# Side-chain swaps in a nanobody against a Listeria helix-turn-helix protein

The target was a helix-turn-helix conjugative transposon-like domain-containing protein from Listeria.

Target sequence: MSKGKYIHFDTLVSAKTGDIVAIQDILNQFRGYIISRSLRTAYRPDGSLYQYIDTDVQHKMETDLIEAIYKFEIR

Starting nanobody, numbered sequentially along the chain: EVQLVESGGGLVQPGRSLTLSCAASGFTVSNAILGWYRQAPGKQRELVAAIWGDLTRYADSVKGRFTISRDNAKNSIYLQMNSLRPEDTALYYCAAYDFSTWNRYWGQGTQVTVSS

Structure prediction before any mutation:
């Protein structure tokens, strides 16, 4: 079961104007979700598990979110 | 260490033009969301113009008069200000959000004064 993030309308309006403060706020609200979807599991040489972040996935999700803010409502 | 350094401000007459520059160090402007903000005395800071990739946005009060641009080779951004008005008088800041640090950065500001 997944939960969506909710962006405050005023923050979205500001972000669509290009306001860096608002864009950072949106990225921060989605940071936990972005990190969770970027986590990967691997084995150490001794067979134990550890987690790491796939930074390529993380970066892609961040840029896709910003692109959606800029482009979607321009039509 | 990240720095944003504005230059090009000054005193100009109404109707004239001025170009602001912002030199960035410590991150690559091609990987950032960049913008110009201004704050006049007694007023709230406002976004003037923003650029990310090839996409630009402008405040309604400056559309058609101001142009933001980025020079990746010089790691710099610019604001061309045409048809300046007394209402454009403010301290102008460049700002950046850098994806690699997840941080927002501000310059020190450069003063633009439009007066007869």
């Amino acid at each position: 079961m997944s939960k969506g993030k909710y962006i405050h309308f005023d923050t979205l309006v500001s972000a669509k104007t290009g306001d860096i403060v608002a864009i950072q706020d949106i990225l921060n609200q989605f940071r936990g979700y972005i990190i969770s979807r970027s986590l990967r599991t691997a084995y150490r040489p001794d067979g134990s598990l550890y987690q790491y972040i796939d930074t390529d996935v993380q970066h892609k999700m961040e840029t896709d979110l910003i692109e959606a803010i800029y482009k979607f409502e321009i039509r | 260490e990240v720095q944003l350094v504005e230059s090009g401000g000054g005193l100009v007459q109404p109707g004239r033009s001025l170009t602001l520059s912002c030199a960035a160090s410590g991150f690559t402007v091609s990987n950032a969301i960049l913008g110009w903000y201004r704050q006049a005395p007694g007023k709230q800071r406002e976004l003037v113009a923003a650029i990310w990739g090839d996409l630009t946005r402008y405040a309604d009060s400056v559309k058609g008069r101001f142009t933001i641009s980025r020079d990746n080779a010089k790691n710099s951004i610019y604001l061309q200000m045409n048809s300046l008005r007394p209402e454009d008088t403010a301290l102008y800041y460049c700002a950046a959000y850098d994806f690699s640090t997840w941080n927002r950065y501000w310059g020190q500001g450069t003063q633009v004064t439009v007066s007869s």

All structures and effects on binding described here were computed, so they are plausible estimates and not measurements.

## Trial 1: L55R

L55R replaced the binder's CDR2 residue Leu55, which lay against target Tyr70 and Lys71. The variant was predicted to associate about as readily as the starting nanobody, which remained the working design. Arg55 kept the Tyr70 contact and formed a salt bridge with target Glu67. Losses elsewhere, including binder Arg57's hydrogen bond to the Tyr70 backbone, may have offset that gain.

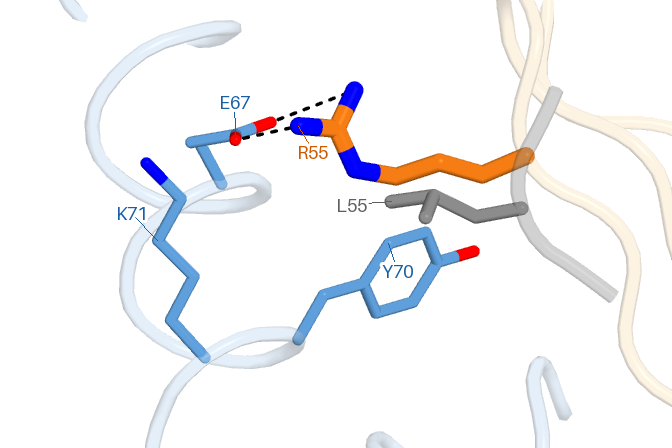
L55R beside target Glu67, Tyr70 and Lys71, with the old side chain gray, the new one orange and target residues blue. Dashes in these pictures mark polar contacts in a single prediction; the text goes by what most predictions agree on, which may be fewer bonds.

## Trial 2: A50W, L55V, N103L

In the binder's CDR2, Ala50 rested on target Gly18, and Leu55 on Tyr70 and Lys71; in CDR3, Asn103 grazed target Gln24. Relative to the working design, the variant was predicted to bind far worse and was dropped. It could not be placed reliably on the target. Tryptophan may have been too bulky for alanine's space, though no swap was tested alone.

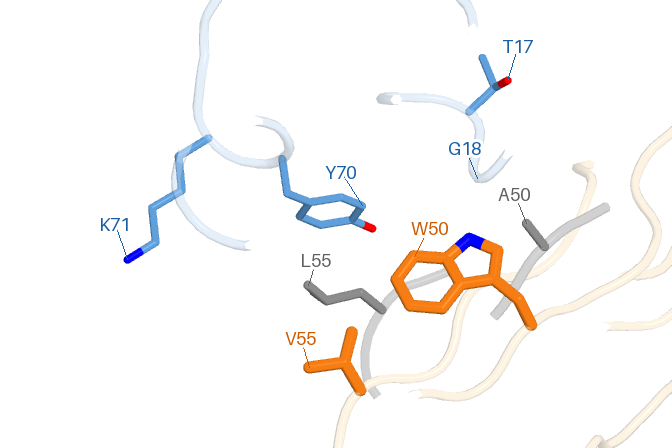
A50W and L55V with target Thr17, Gly18, Tyr70 and Lys71.

## Trial 3: L34V, R57I, F99Y

Binder Leu34 brushed target Ile20, Arg57 hydrogen-bonded to the backbones of target Lys16 and Tyr70, and Phe99 covered target His59, Glu62, Thr63 and Ile66. When these swaps were introduced, predicted binding declined steeply, and they were discarded. No dependable complex emerged. Isoleucine's side chain cannot make arginine's hydrogen bonds, which was one possible cause.

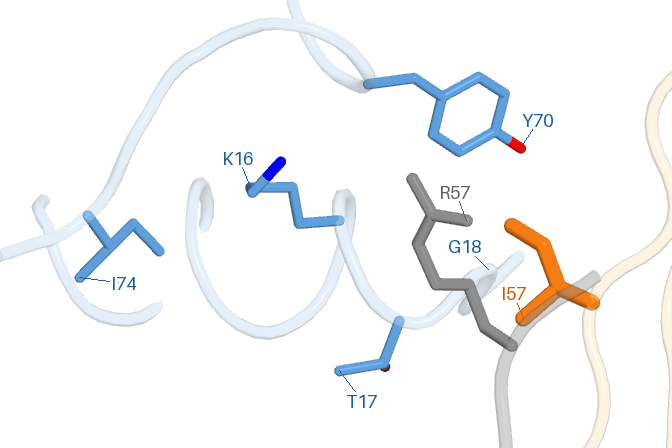
R57I with target Lys16, Thr17, Gly18 and Tyr70.

## Trial 4: W102R

Trp102, in the binder's CDR3, contacted target Arg31, Gln58 and Glu62, hydrogen-bonding to Glu62 and, through its own backbone, to Gln24. The W102R variant's predicted affinity rose far above that of the working design, which it replaced. Arg102 kept the backbone bond, hydrogen-bonded to Gln58 and formed a salt bridge with Glu62. A flexible cation probably suited this polar, acidic patch of helix better than an indole ring did.

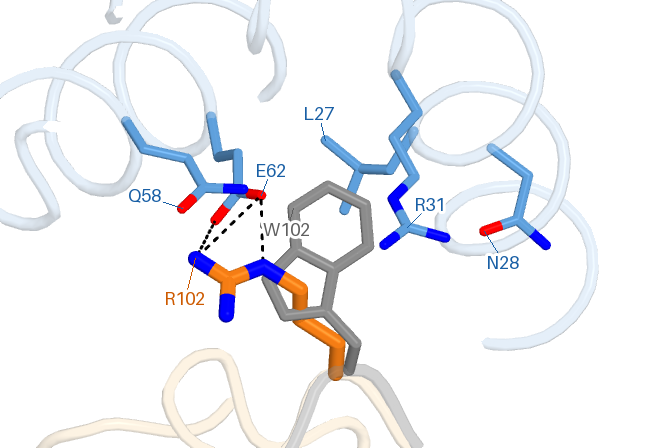
W102R with target Arg31, Gln58 and Glu62.

## Trial 5: R57K, F99R, R102Y

Binder Arg57 held the target backbone at Lys16 and Tyr70, Phe99 lay on target Leu27, Glu62, Thr63 and Ile66, and Arg102 paired with Glu62. The model indicated a weaker interface, so the swaps were not kept. Lys57 preserved the backbone bonds and Arg99 took up a salt bridge with Glu62, while Tyr102 lost its links to target Glu62 and Gln24. Moving the charge to position 99 apparently did not repay the combined losses.

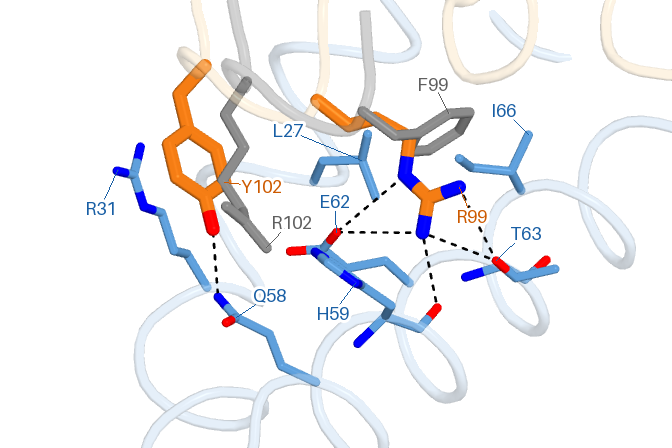
F99R and R102Y with target Arg31, Gln58, Glu62 and Ile66.

## Trial 6: W52T

Trp52, in the binder's CDR2, spanned target Thr63, Ile66, Glu67 and Tyr70 along one helix face. The computed binding outlook for W52T was negative, and tryptophan stayed. Thr52 reached only Tyr70, packing against it and forming a hydrogen bond. That bond probably replaced only part of what the broad ring had supplied.

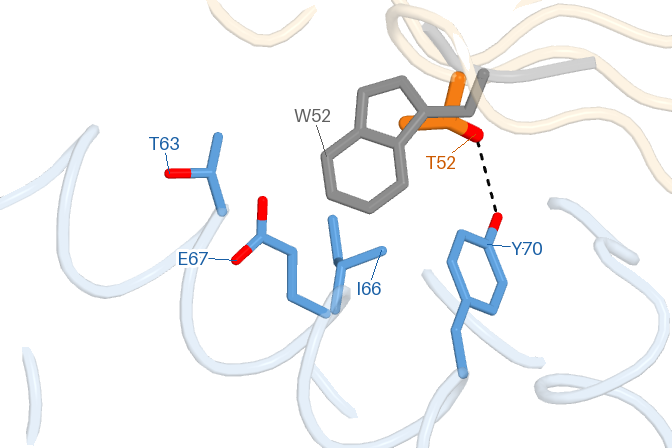
W52T with target Thr63, Ile66, Glu67 and Tyr70.

## Trial 7: W52V, L55S, N103Q

Binder Trp52 covered the target helix from Thr63 to Tyr70, Leu55 leaned on Tyr70, and Asn103 skimmed target Gln24. The variant was predicted to associate far less readily and was set aside. Val52 met only Tyr70, Ser55 scarcely reached it, and Gln103 remained peripheral. Reduced packing by CDR2 was the likeliest explanation.

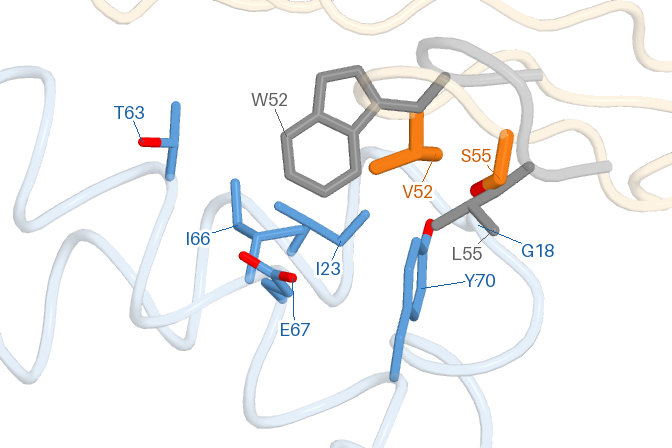
W52V and L55S with target Thr63, Ile66, Glu67 and Tyr70.

## Trial 8: A50N, Y97T, R102L

Binder Ala50 sat on target Gly18, Tyr97 lay across target Ile20, Gln24 and Leu27, and Arg102 bonded to target Gln24, Gln58 and Glu62. Relative to the working design, expected binding was far worse, and nothing was carried forward. The binding geometry was uncertain. Removal of the charge and the aromatic ring could each have contributed.

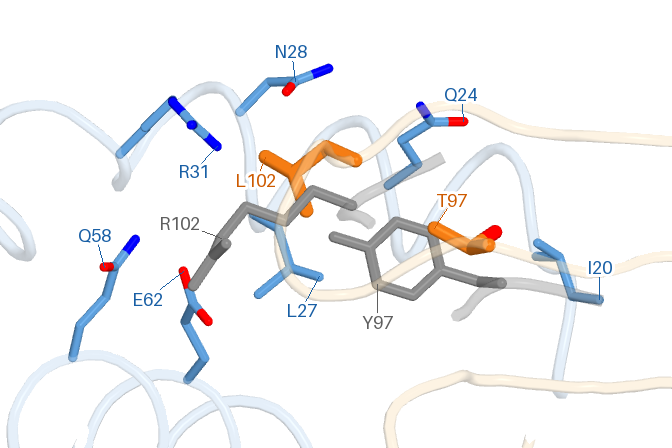
R102L and Y97T with target Ile20, Gln24, Leu27, Gln58 and Glu62.

## Trial 9: W52L

W52L exchanged the binder ring that covered target Thr63, Ile66, Glu67 and Tyr70. With leucine introduced, modelled binding declined sharply, and the swap was rejected. Leu52 retained only Ile66 and Tyr70, and binder Phe99 lost contact with Ile66. Hydrophobicity alone seemed insufficient without tryptophan's flat, extended shape.

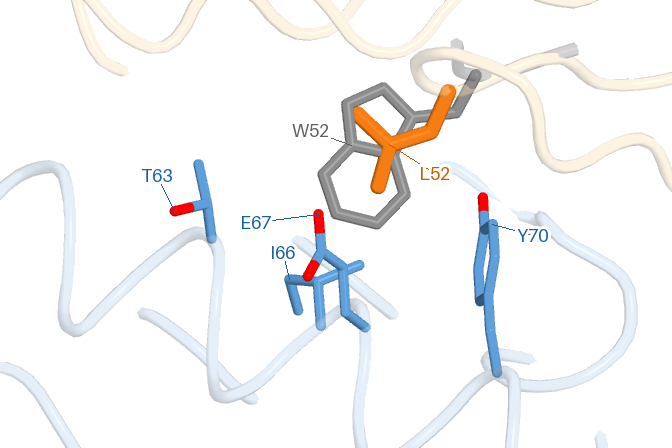
W52L with target Thr63, Ile66, Glu67 and Tyr70.

## Trial 10: I33V, R57Y, R104L

Binder Ile33, in CDR1, touched target Ile20 and Ile23, and Arg57 bonded to the target backbone. Binder Arg104 lay along target Ile20, Val21 and Gln24, hydrogen-bonding to the last. Predicted affinity sank far below that of the working design, which stood. Val33 lost Ile20, Tyr57 lost the backbone bonds, and Leu104 lost Gln24, so the cost may have been shared.

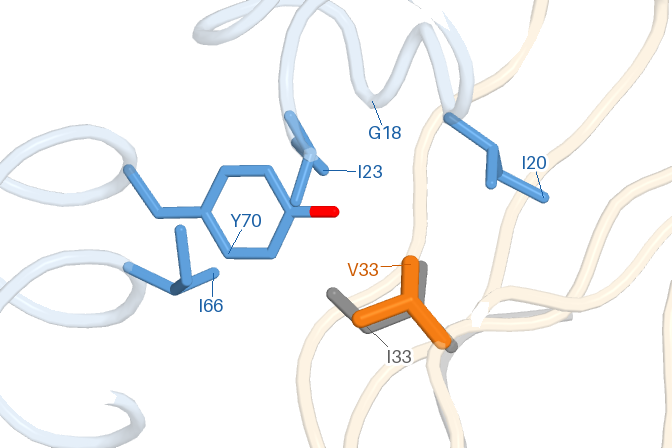
I33V with target Ile20, Ile23 and Ile66.

## Trial 11: W52S

W52S put serine where binder Trp52 had stretched from target Thr63 to Tyr70. The model indicated a much weaker interface, and the swap was dropped. Ser52 made only glancing contact with Tyr70. It lacked the packing and hydrogen bond seen with threonine, which may explain its larger penalty.

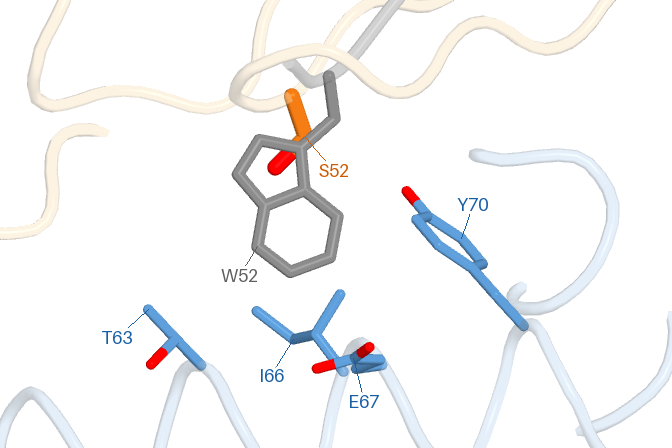
W52S with target Thr63, Ile66, Glu67 and Tyr70.

## Trial 12: W52V, R57Q, R104Q

Binder Trp52 covered the helix around target Ile66, Arg57 bonded to target Lys16 and Tyr70, and Arg104 contacted target Ile20, Val21 and Gln24. The predicted binding outlook was strongly negative, and the working design was unchanged. No trustworthy arrangement was obtained, perhaps because several separate supports had been shortened at once.

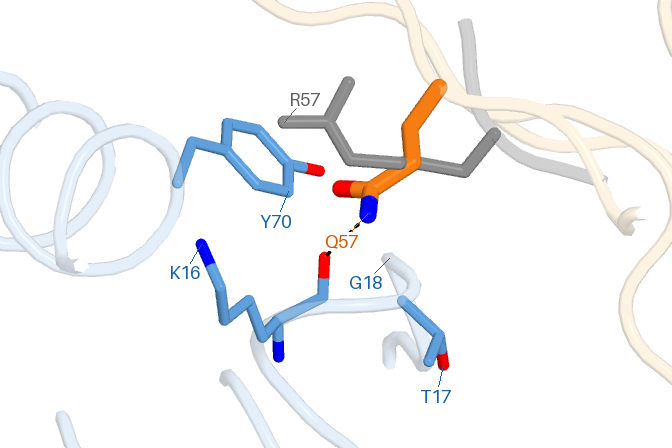
R57Q with target Lys16, Thr17, Gly18 and Tyr70.

## Trial 13: W52V, L55S, R102S

Binder Trp52 and Leu55 both met target Tyr70, while Arg102 engaged target Gln24, Gln58 and Glu62. The variant was expected to associate far less readily and was not retained. Val52 only grazed the helix, Ser55 still touched Tyr70, and Ser102 traded arginine's contacts for a hydrogen bond to target Arg31. The missing ring and salt bridge probably both mattered.

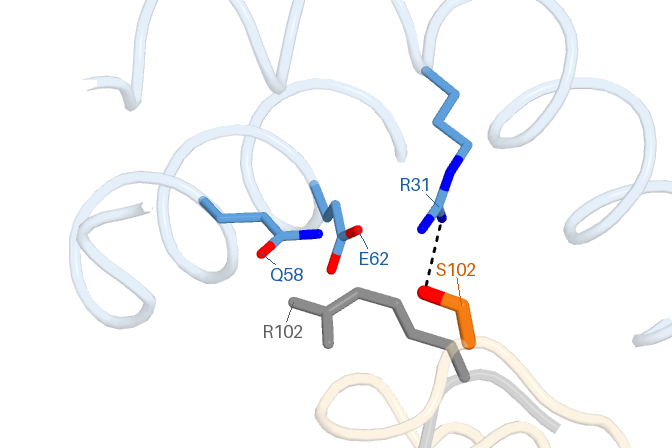
R102S with target Arg31, Gln58 and Glu62.

## Trial 14: R57Y, A95D, F99I

Binder Arg57 bonded to the target backbone, Ala95 lightly touched target Ile20, and Phe99 contacted target Leu27, Glu62, Thr63 and Ile66. Compared with the working design, the variant was predicted to bind far worse and was discarded. Its contacts could not be assigned confidently. A carboxylate near hydrophobic Ile20 was one possible liability, alongside the loss of arginine and phenylalanine.

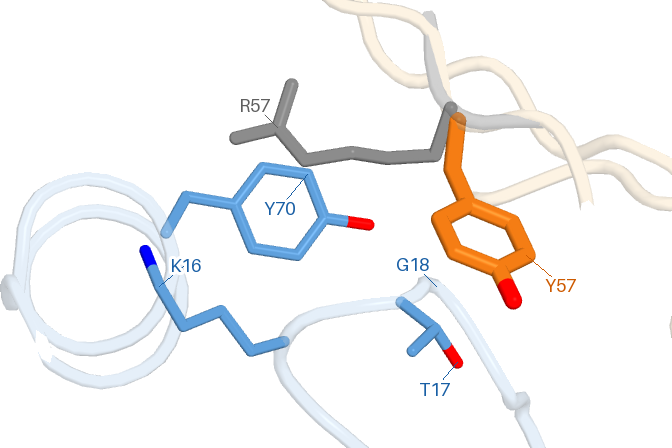
R57Y, laid onto the earlier design's pose, with target Lys16, Thr17, Gly18 and Tyr70.

## Trial 15: A95F

Ala95, at the base of the binder's CDR3, only just reached target Ile20. When A95F was introduced, computed binding fell steeply, so alanine stayed. The model found no convincing complex. The position probably had little room for a ring, either against the target or within the nanobody.

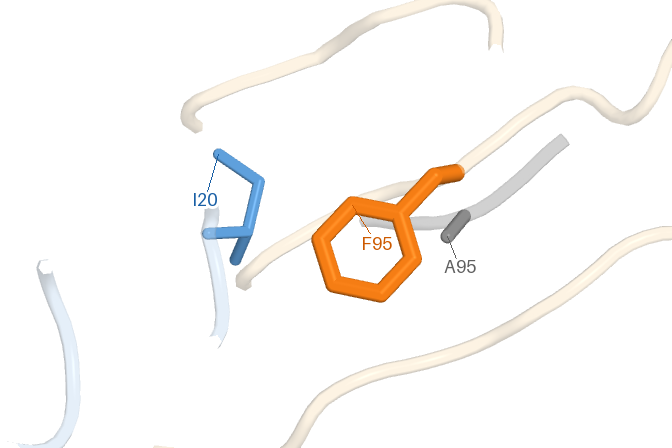
A95F with target Ile20.

## Trial 16: Y97N

Tyr97, in the binder's CDR3, lay across target Ile20, Gln24 and Leu27 on successive helical turns. The variant's expected affinity fell far below that of the working design, and tyrosine was kept. No reliable placement resulted. A short, polar amide presumably could not cover this largely hydrophobic stripe.

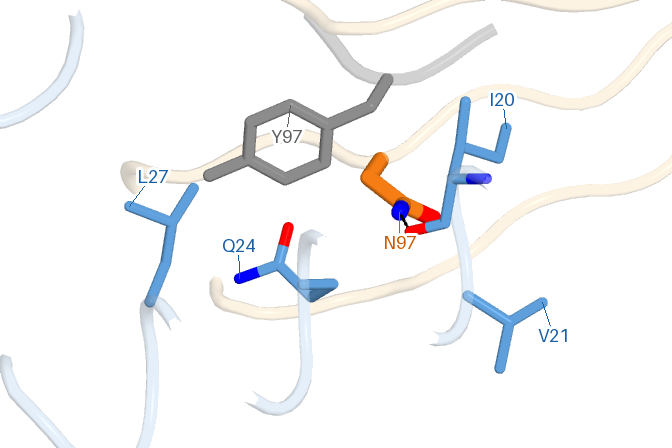
Y97N with target Ile20, Val21, Gln24 and Leu27.

## Trial 17: L55D, A96S, N103G

Binder Leu55 rested on target Tyr70, while Ala96 and Asn103 brushed target Ile20 and Gln24, respectively. The model indicated a stronger interface, and the variant became the working design. The new residues made much the same contacts, and binder Arg57 gained packing against Tyr70. These small differences neither clearly explained the gain nor singled out a swap.

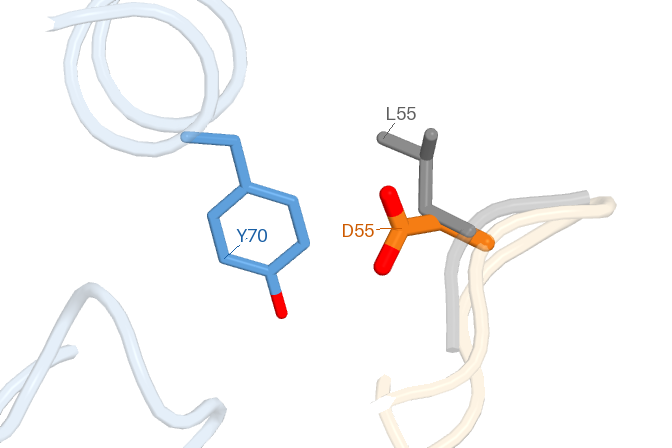
L55D with target Tyr70.

## Trial 18: Y105V

Tyr105, at the end of the binder's CDR3, had only marginal contact with target Ile20. The computed binding outlook for Y105V was strongly negative, and the swap was rejected. Val105 made no persistent target contact. Direct contacts did not account for so large an effect; the ring may have supported the loop's shape.

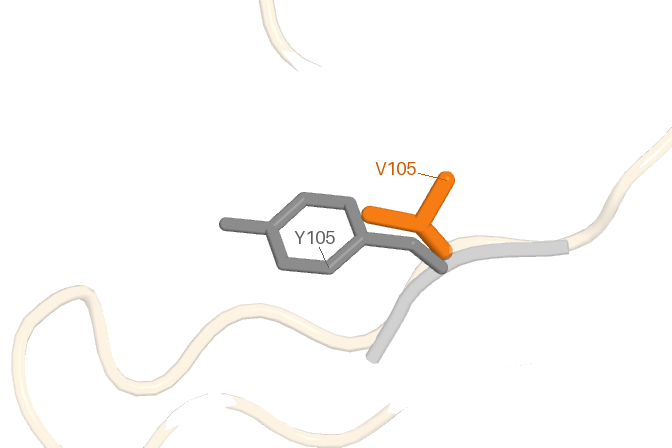
Y105V, with no target residue close enough to be drawn.

## Trial 19: S96A, G103N, R104I

Binder Ser96 and Gly103, which skimmed target Ile20 and Gln24, reverted to their starting identities. Isoleucine replaced binder Arg104, which lay on target Ile20, Val21 and Gln24 and hydrogen-bonded to Gln24. The variant was predicted to associate more readily and became the working design. Ile104 kept the packing without the hydrogen bond, and binder Arg102 regained its backbone bond to Gln24. A branched hydrocarbon plausibly suited Ile20 and Val21, although the reversions may have contributed.

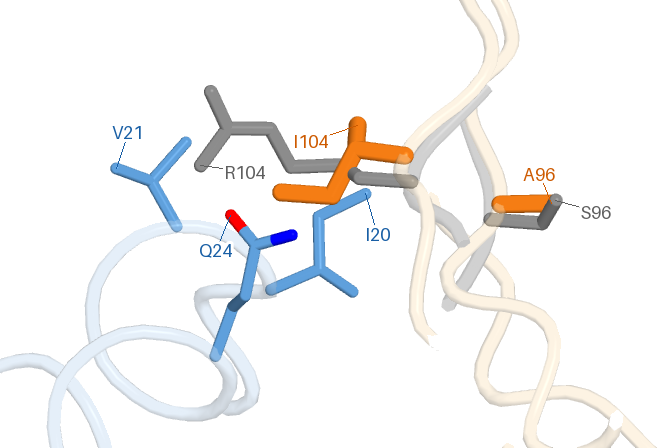
R104I and S96A with target Ile20, Val21 and Gln24.

## What the target wants from a binder

The best design overall carried L55D, W102R and R104I. It was predicted to bind far better than the start, with a confidently modelled interface.

Final sequence: EVQLVESGGGLVQPGRSLTLSCAASGFTVSNAILGWYRQAPGKQRELVAAIWGDDTRYADSVKGRFTISRDNAKNSIYLQMNSLRPEDTALYYCAAYDFSTRNIYWGQGTQVTVSS

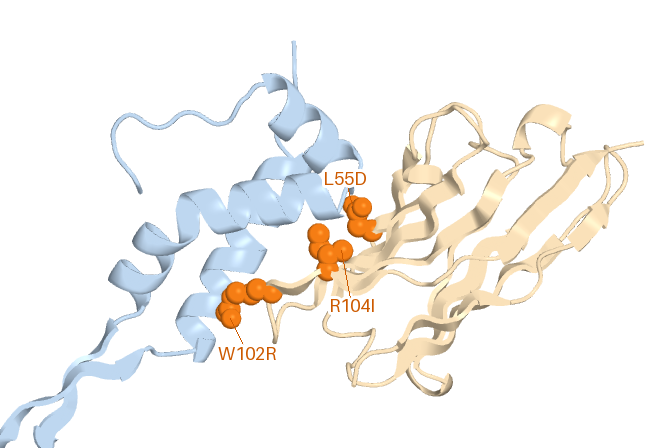
The whole final complex, with the target pale blue, the binder pale orange and side chains that differ from the start as orange spheres.

The predictions favor broad aromatic side chains against the target's helices: binder Trp52 over target Thr63 to Tyr70, and Tyr97 over target Ile20, Gln24 and Leu27. Binder Phe99 and Ile33 probably add to this packing, and Ile104 appears to suit target Ile20 and Val21, although these positions were changed only in combination.

Among polar contacts, the predictions most clearly favor arginine at binder position 102, facing target Gln58 and Glu62. Binder position 57 seems to need a long hydrogen-bond donor that reaches the target backbone at Lys16. Framework Tyr37 and Leu47, never varied, hold the target around its Gly18 and Asp19 loop, while binder position 55 accepts either charge.

The predictions disfavor shrinking binder Trp52 or Tyr97, placing a bulky ring at position 95, or trading Tyr105 for valine. Even residues that hardly meet the target may need their size and shape preserved.